The target is the Activator of Hsp90 ATPase homologue 1/2-like C-terminal domain-containing protein from Chloroflexota.

Target sequence: MEFEISDLFPVPPQVVYDTWLDSEGHAAITGSPATASADVGGEFTAHGVYINGKTLELIPGKLIRQSWRTQQFADSDPDSELKITLEAEGTGTRLTLKHTNLTGDGSHYKTGWVEHYFEPMKAHFQK

Starting minibinder sequence: QELTKEERRRLISEMYRIIYLLNEEEEERRRRGERGPGPAQRYARRTLSQYSEAQLRVLRDFFGADLILRILRRAGAEEQIEILERLAQ

The two are predicted to dock like this:
């Protein structure tokens, strides 16, 4: 399964990029503990340890591509892939999130991205 | 008895926190060779033991039954384990 969602955030692309890849920044936008780094090959955790993965590709202020799994994944399930692109739109950022290689029905993850990432991110960046 | 969008969001966020706290405590206790329940397990047990059937359905649907059962067992929320197992039948 795969899906794509998009939203507009009222800060420049580099701000979104840096926040996503910073442990304290990622935690601030979600309201949950996180570990992150701005390094290809770096491991991350989000929403505590529920989400984990590895950074596969970075283009500063433009692209974050990561492997992605949760504690709901079976041991035999392959990692899914998260592709985030960031484009300037007005004075803000158009964030496009594409989630691919999900085993089975992953529609609840789409809901989770909206409710536990995009919504709190909008609130966070509008401060 | 359906939860509101906000109630669902808060419930899911609370589960993220419980998963985190239990994992951290299990890691530390394994390193130190400690036995018996710790503060995180007691917090999780107290919190999860208050969950209704409606809340357990939301958690099952979002996190999957297997993960939620594992968490309930780690916390010792026995009534909630029984409720969730009945929902799975």
């Amino acid at each position: 399964m795969e899906f794509e969602i998009s939203d507009l955030f009222p800060v420049p692309p580099q701000v979104v990029y840096d926040t996503w890849l910073d442990s304290e920044g990622h935690a601030a936008i979600t309201g949950s503990p996180a570990t992150a780094s701005a390094d290809v090959g770096g491991e991350f955790t989000a929403h505590g340890v529920y989400i984990n993965g590895k950074t596969l590709e970075l283009i500063p202020g433009k692209l974050i591509r990561q492997s992605w799994r949760t504690q709901q994944f079976a041991d035999s399930d392959p990692d899914s892939e998260l592709k985030i692109t960031l484009e300037a739109e007005g004075t803000g950022t158009r964030l496009t999130l594409k989630h691919t290689n999900l085993t089975g029905d992953g529609s609840h993850y789409k809901t989770g991205w909206v409710e536990h990432y995009f919504e709190p991110m909008k609130a966070h960046f509008q401060k | 008895q359906e939860l509101t969008k906000e109630e669902r969001r808060r419930l899911i966020s609370e589960m993220y926190r419980i998963i985190y706290l239990l994992n951290e405590e299990e890691e530390e206790r394994r390193r130190r060779g400690e036995r018996g329940p710790g503060p995180a397990q007691r917090y999780a047990r107290r919190t999860l033991s208050q969950y209704s059937e409606a809340q357990l359905r939301v958690l099952r649907d979002f996190f999957g039954a297997d993960l939620i059962l594992r968490i309930l067992r780690r916390a010792g929320a026995e009534e909630q384990i029984e409720i969730l197992e009945r929902l799975a039948q």

All structures here are models, and the changes in binding are estimated from them without any experimental test.

The first trial makes Ile19Tyr and Asn23Leu in helix 1 of the starting design, which serves as the template until a better variant replaces it. Binder Ile19 grazes target Val49, Tyr50 and Gln71, while binder Asn23 rests against Val49. With both mutations in place, predicted binding falls. The variant has no reliably modeled position on the target, and the effects of the two mutations cannot be separated.

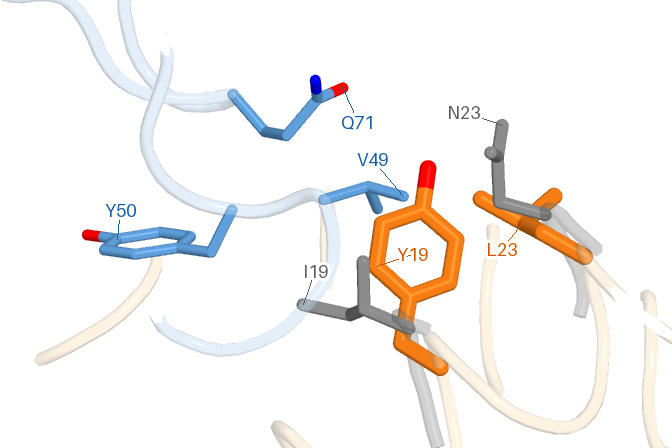
Ile19Tyr and Asn23Leu beside target Val49, Tyr50 and Gln71, with old side chains in gray, new ones in orange and target residues in blue. Each close-up shows one of several predicted models, with close polar atoms joined by dashes; the discussion ignores those that don't recur across predictions.

Tyr20Asp replaces a helix 1 ring that lies against target Pro33 and Gly48. In simulations of the complex, this variant is predicted to bind less favorably than the template. Its placement is uncertain, but a short, charged carboxylate is probably a poor substitute for a broad ring over proline and glycine.

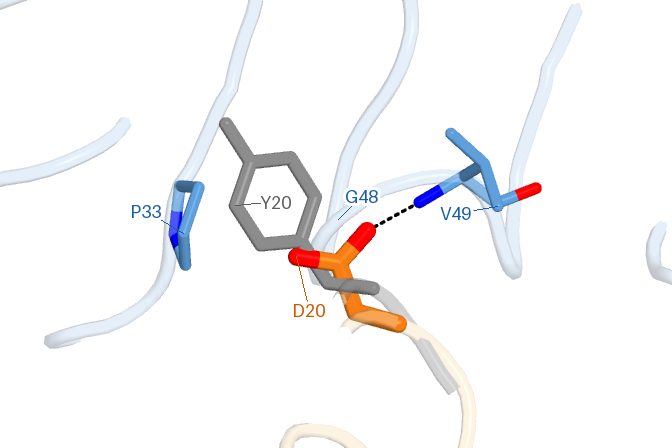
Tyr20Asp with target Pro33, Gly48 and Val49.

Ile12Val trims a helix 1 side chain that leans on target His116. If the binder takes on this mutation, its engagement with the target will likely be enhanced. Valine keeps the His116 contact, so the contacts alone do not explain the gain, though the smaller group may fit more easily against the ring. Val12 enters the template.

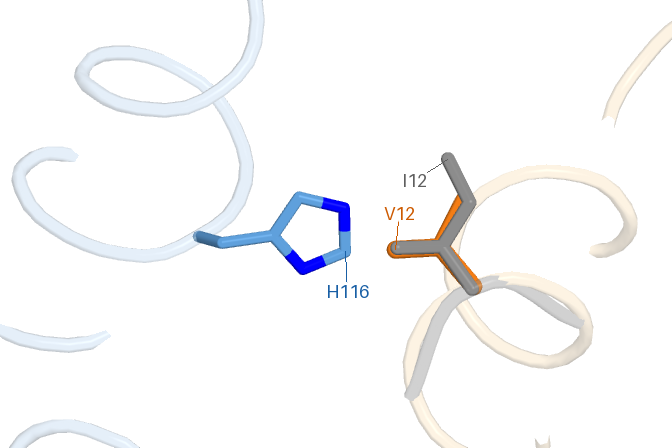
Ile12Val next to target His116.

The next trial pairs Ser13His with Tyr16Val, both in helix 1. Binder Ser13 only brushes target His116, whereas binder Tyr16 sits against target His47, Tyr50 and His116. With the pair in place, predicted binding falls sharply, and no dependable bound arrangement emerges. Loss of the large aromatic side chain is a plausible cause, although this trial does not isolate it.

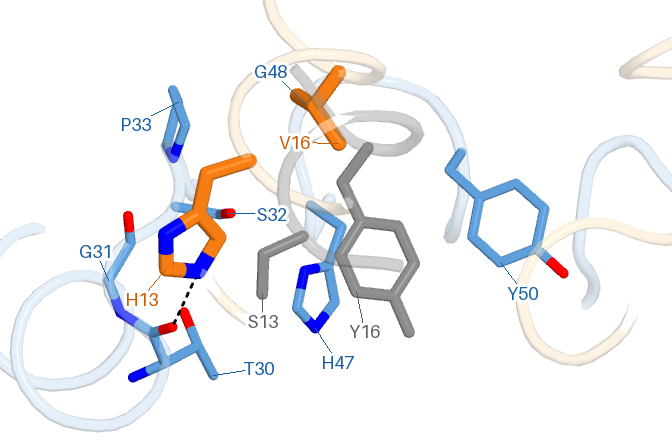
Ser13His and Tyr16Val near target Thr30 through Pro33, His47, Gly48 and Tyr50.

Tyr16Val is then combined with Ile19Leu, which reshapes a side chain in loose contact with target Val49, Tyr50 and Gln71. In simulations, this variant is predicted to bind far less favorably than the template. The binder again cannot be placed with confidence, and suspicion falls on Tyr16Val, the mutation shared with the preceding trial.

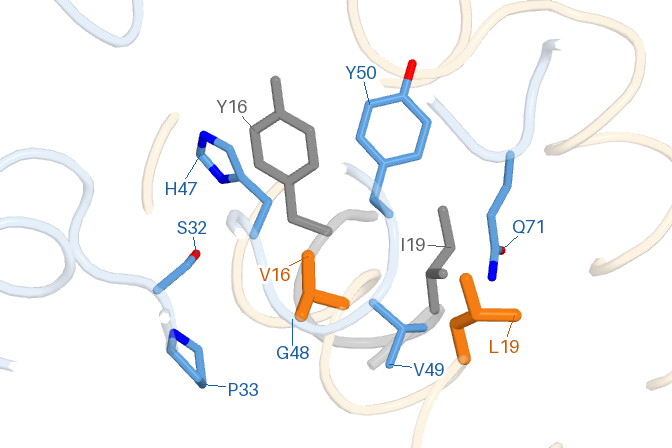
Tyr16Val and Ile19Leu among target residues including His47, Val49, Tyr50 and Gln71.

Tyr20Asp returns, now on the Val12 template, removing the ring that covers target Pro33 and Gly48. If the binder adopts it, engagement will likely be severely impaired. The model offers no trustworthy contacts to inspect, but a loss in both backgrounds suggests that this patch prefers a broad, largely nonpolar partner to a small acid.

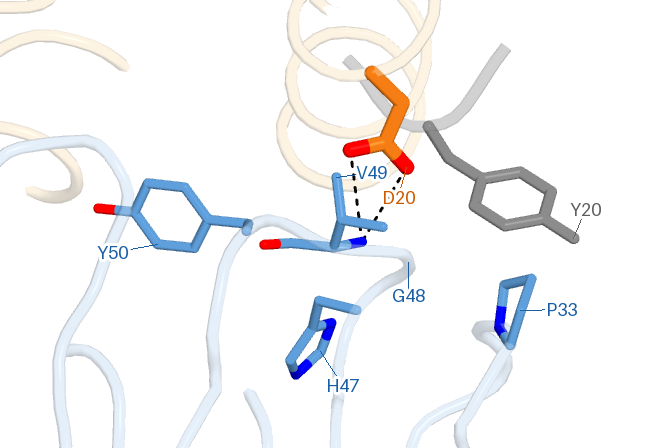
Tyr20Asp alongside target Pro33 and His47 through Tyr50.

Ser13His is next made alone, enlarging the serine that just reaches target His116. With it in place, predicted binding stays about level. The histidine forms hydrogen bonds to target Ser32 and His116, but these may only repay the cost of stripping water from the polar groups involved. The template keeps Ser13.

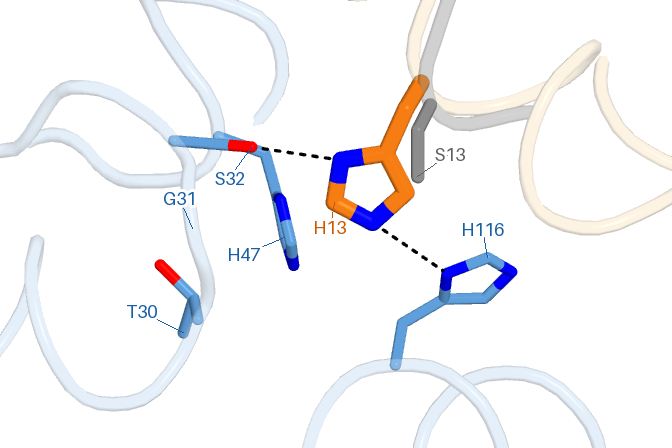
Ser13His with target Thr30, Gly31, Ser32, His47 and His116.

In helix 3, Phe62Thr replaces a ring that rests on target Gly112 and His116. From simulations of the complex, the variant is expected to bind far less favorably than the template, and its position on the target is unresolved. A glycine in a helix leaves a shallow surface that a large ring can cover, and threonine is probably too short to do the same.

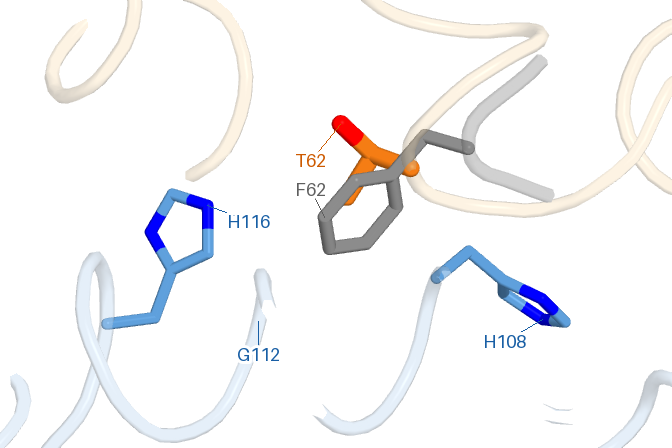
Phe62Thr facing target His108, Gly112 and His116.

Ser13His and Ile19Leu now come together. Both original residues make only glancing contact, the serine with target His116 and the isoleucine with target Val49, Tyr50 and Gln71. If the binder takes on both, its engagement will likely be enhanced. Binder His13 again hydrogen-bonds to target Ser32 and His116, and binder Leu19 settles against target Val49 and Gln71. Since Ser13His alone is about neutral, leucine appears to make the difference, perhaps because its branching fits these loops better. Whether it needs His13 to do so is unknown. Both mutations join the template.

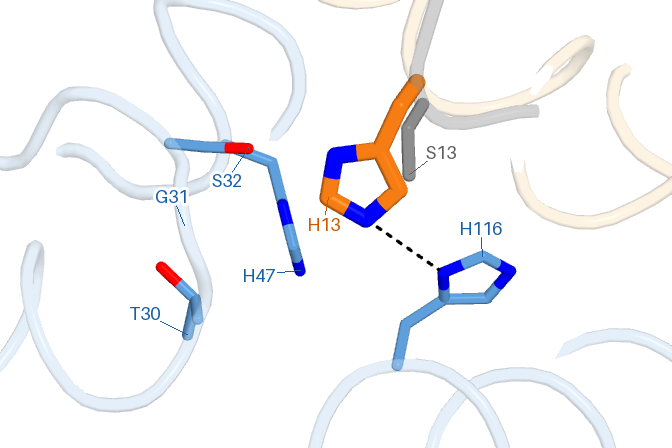
Ser13His amid target Thr30, Gly31, Ser32, His47 and His116.

His13Arg is paired with Phe63Gly. Binder His13 holds the hydrogen bonds just described, while Phe63, in binder helix 3, lies against target Tyr50 and bonds through its backbone to target Gln72. With these mutations in place, predicted binding drops steeply, leaving no credible model of the complex. Glycine removes the ring and may loosen the helix, and arginine may be too long for its site; either could be responsible.

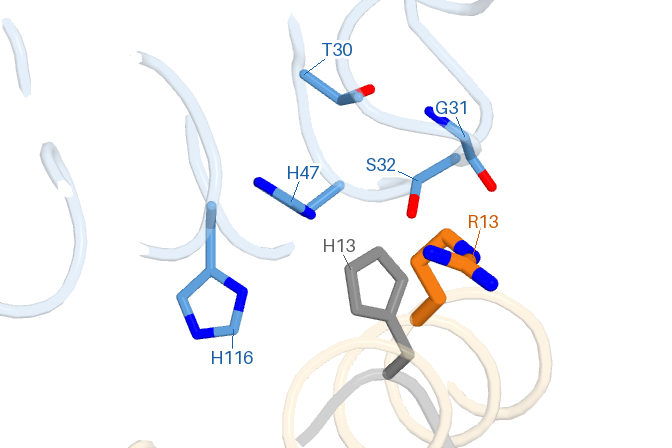
His13Arg with target Thr30, Gly31, Ser32, His47 and His116.

Asn23His changes a helix 1 residue that touches target Val49. In simulations of the complex, the variant is predicted to bind more favorably than the template. Histidine has the same partner and adds no hydrogen bond to the target, so the reason is not evident, although its flat ring may cover the valine better than an amide does. His23 is carried forward.

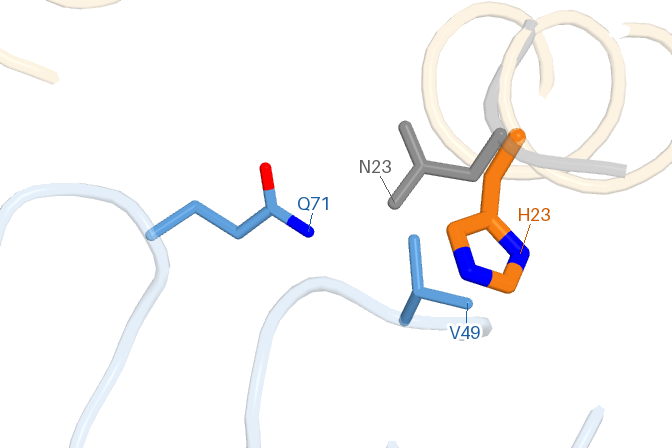
Asn23His beside target Val49 and Gln71.

Tyr16Val is now made alone, in a template where the tyrosine contacts target His47 and Tyr50. If the binder takes it on, engagement will likely be greatly impaired. Valine still reaches His47 but not Tyr50, and binder Tyr20 comes away from target Pro33 and Gly48. Binder Arg8 gains a salt bridge to target Glu115, and binder His13 bonds to the backbone of target Thr30 and meets Gly31, without making up the loss. The tyrosine appears both to fill its own site and to set how helix 1 lies on the target.

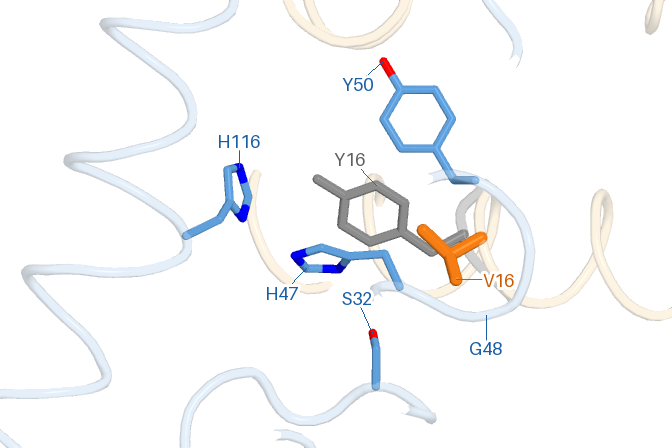
Tyr16Val with target Ser32, His47, Gly48, Tyr50 and His116.

Phe63Asn puts a small amide in place of the binder ring that adjoins target Tyr50. With this mutation in place, predicted binding falls a long way. Asparagine keeps the backbone hydrogen bond to target Gln72 and adds side-chain bonds to both Tyr50 and Gln72. These polar links are apparently worth much less here than aromatic packing, and Phe63 stays.

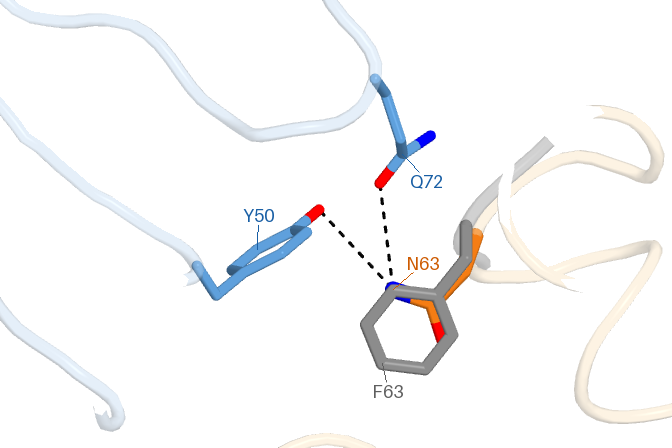
Phe63Asn next to target Tyr50 and Gln72.

The following trial combines Tyr16Val with Asp66Pro. The tyrosine contacts target His47 and Tyr50, while the aspartate, in binder helix 4, has no lasting target partner. In simulations, the variant's computed binding is much less favorable than the template's. Pro66 makes no steady target contact either. The contacts shift as they do for Tyr16Val alone, and binder Phe62 also leaves target Gly112. The missing tyrosine is probably enough to explain the result.

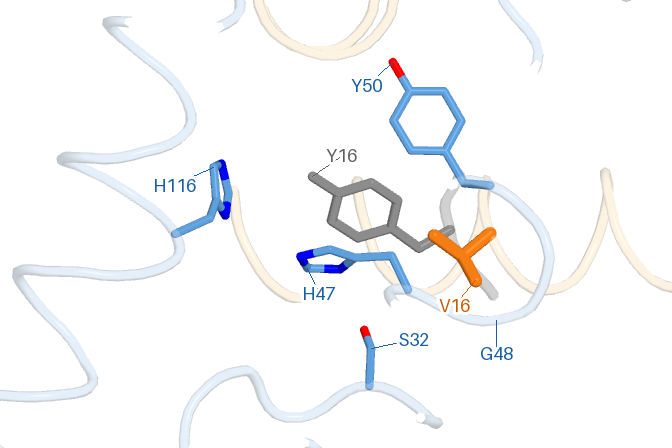
Tyr16Val near target Ser32, His47, Gly48, Tyr50 and His116.

Tyr16Val is also tried with Glu26Arg, a charge reversal at a helix 1 position with no persistent target contact. If the binder acquires both, engagement will likely be badly impaired. Arg26 finds no stable partner on the target, and Val16 retains only target His47. The shifts seen with Tyr16Val recur, and binder Arg9 loses touch with target His116. A new charge outside the interface seems unable to replace the ring.

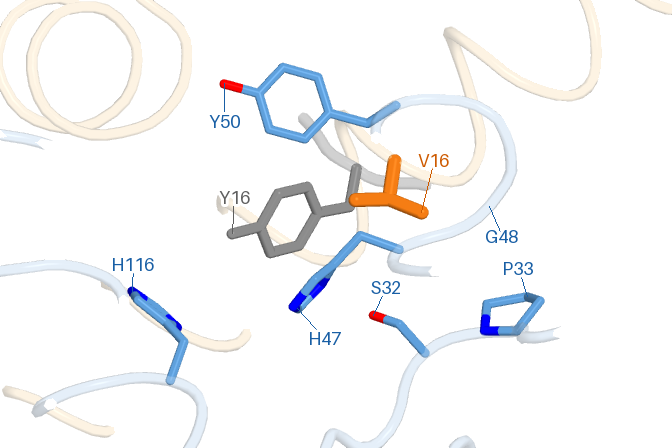
Tyr16Val with target Ser32, Pro33, His47, Gly48, Tyr50 and His116.

Arg10Ala, Tyr16Val and Leu59Ala are made together. Binder Arg10 in helix 1 and Leu59 in helix 3 do not consistently touch the target, unlike Tyr16. With all three in place, predicted binding falls sharply. The alanines remain out of steady contact, and Val16 again loses target Tyr50. Binder Arg8 and His13 gain links to target Glu115 and Thr30, and the backbone of binder Phe62 bonds to Tyr50. However, binder His13, Tyr20 and Phe62 lose target Ser32, Gly48 and Gly112, respectively. Tyr16Val is the likeliest cause and obscures any effect of the alanines.

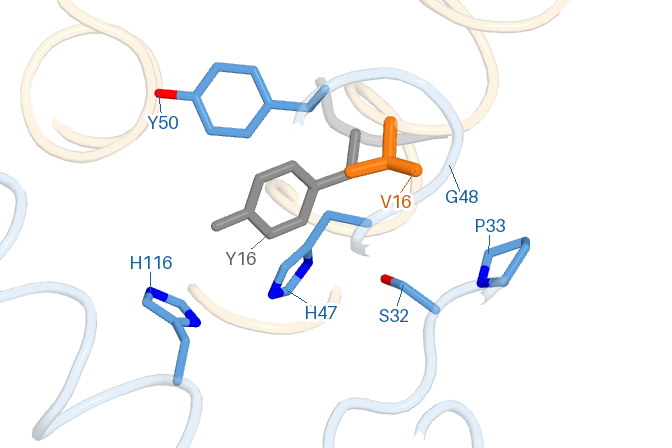
Tyr16Val amid target Ser32, Pro33, His47, Gly48, Tyr50 and His116.

Another trial joins Arg9Lys, Asp61Gly and Phe62Tyr. Binder Arg9 leans on target His116; in binder helix 3, Asp61 skims target His108 and Phe62 covers target Gly112 and His116. In simulations, this variant is predicted to bind more favorably than the template. Lys9 lies along target Glu115 and His116 and forms a salt bridge with Glu119. Tyr62 keeps the ring contacts and adds a backbone hydrogen bond to target Gln72, while Gly61 remains marginal. Binder Arg8 also pairs with target Glu115, and binder His13 engages target Gly31 and the Thr30 backbone. Better charge pairing with the ring preserved may explain the gain, but no mutation can be credited individually. All three enter the template.

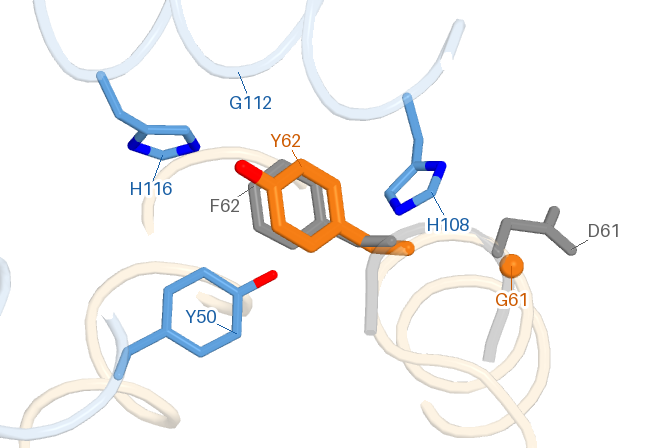
Phe62Tyr and Asp61Gly with target Tyr50, His108, Gly112 and His116.

Phe63Leu exchanges the binder ring against target Tyr50 for a branched aliphatic group. If the binder takes on this mutation, its engagement will likely be strongly impaired. Leucine keeps the Tyr50 contact and the backbone bond to target Gln72, while binder Tyr62 loses its own bond to Gln72 and picks up target Thr111. This suggests that hydrophobicity alone is insufficient, and that the ring's size and flatness help seat helix 3. The template is unchanged.

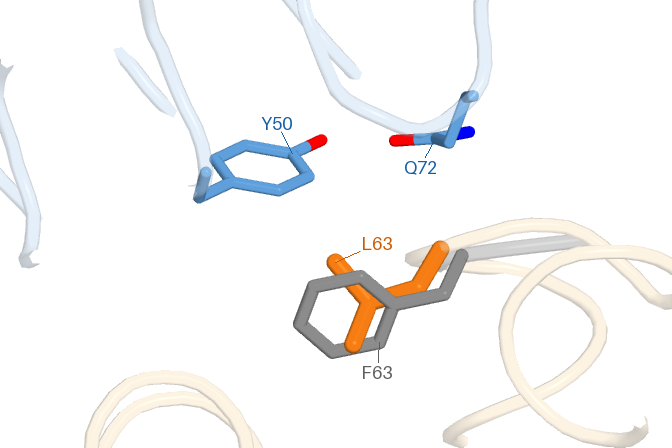
Phe63Leu beside target Tyr50 and Gln72.

The best design overall carries Arg9Lys, Ile12Val, Ser13His, Ile19Leu, Asn23His, Asp61Gly and Phe62Tyr. It is predicted to bind far better than the starting design, and its interface is modeled with confidence.

Final sequence: QELTKEERKRLVHEMYRILYLLHEEEEERRRRGERGPGPAQRYARRTLSQYSEAQLRVLRGYFGADLILRILRRAGAEEQIEILERLAQ

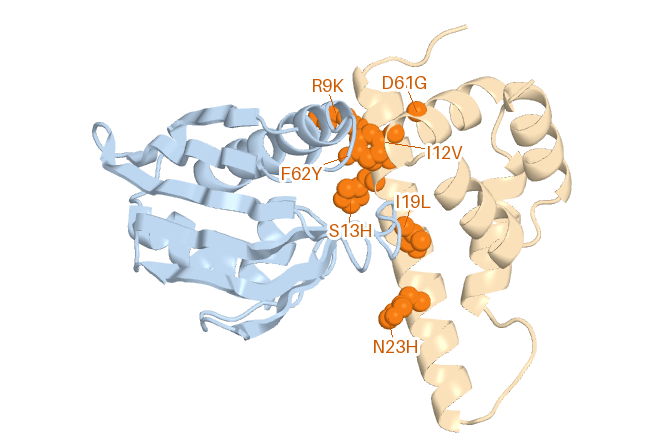
The whole final complex, with the target in pale blue, the binder in pale orange and side chains that differ from the start as orange spheres.

The predictions favor a binder built around aromatic side chains: Tyr16 against target His47, Tyr50 and His116, Tyr20 over target Pro33 and Gly48, tyrosine or phenylalanine at position 62 over target Gly112 and His116, and Phe63 against target Tyr50. Around these, they favor a compact valine at binder position 12 beside target His116, leucine at 19, which finishes against target Tyr50, and histidine at 23 on target Val49.

Polar contacts complete the modeled interface. Binder Lys5, Arg8 and Lys9 supply positive charge opposite target Glu115 and Glu119. Binder His13 hydrogen-bonds to the target loop from Thr30 to Ser32, though it brings no clear gain alone. The binder backbone at positions 62 and 63 bonds to target Gln72. In binder helix 4, Leu67 nestles against target Tyr50, Gln71 and Gln72, and Arg70 bonds to the Gln71 backbone, but neither position is varied in these trials.

The predictions disfavor trading any of the interface tyrosines or phenylalanines for a smaller side chain, even one that stays hydrophobic or adds hydrogen bonds. They favor keeping those rings and refining the fit and charge pairing around them.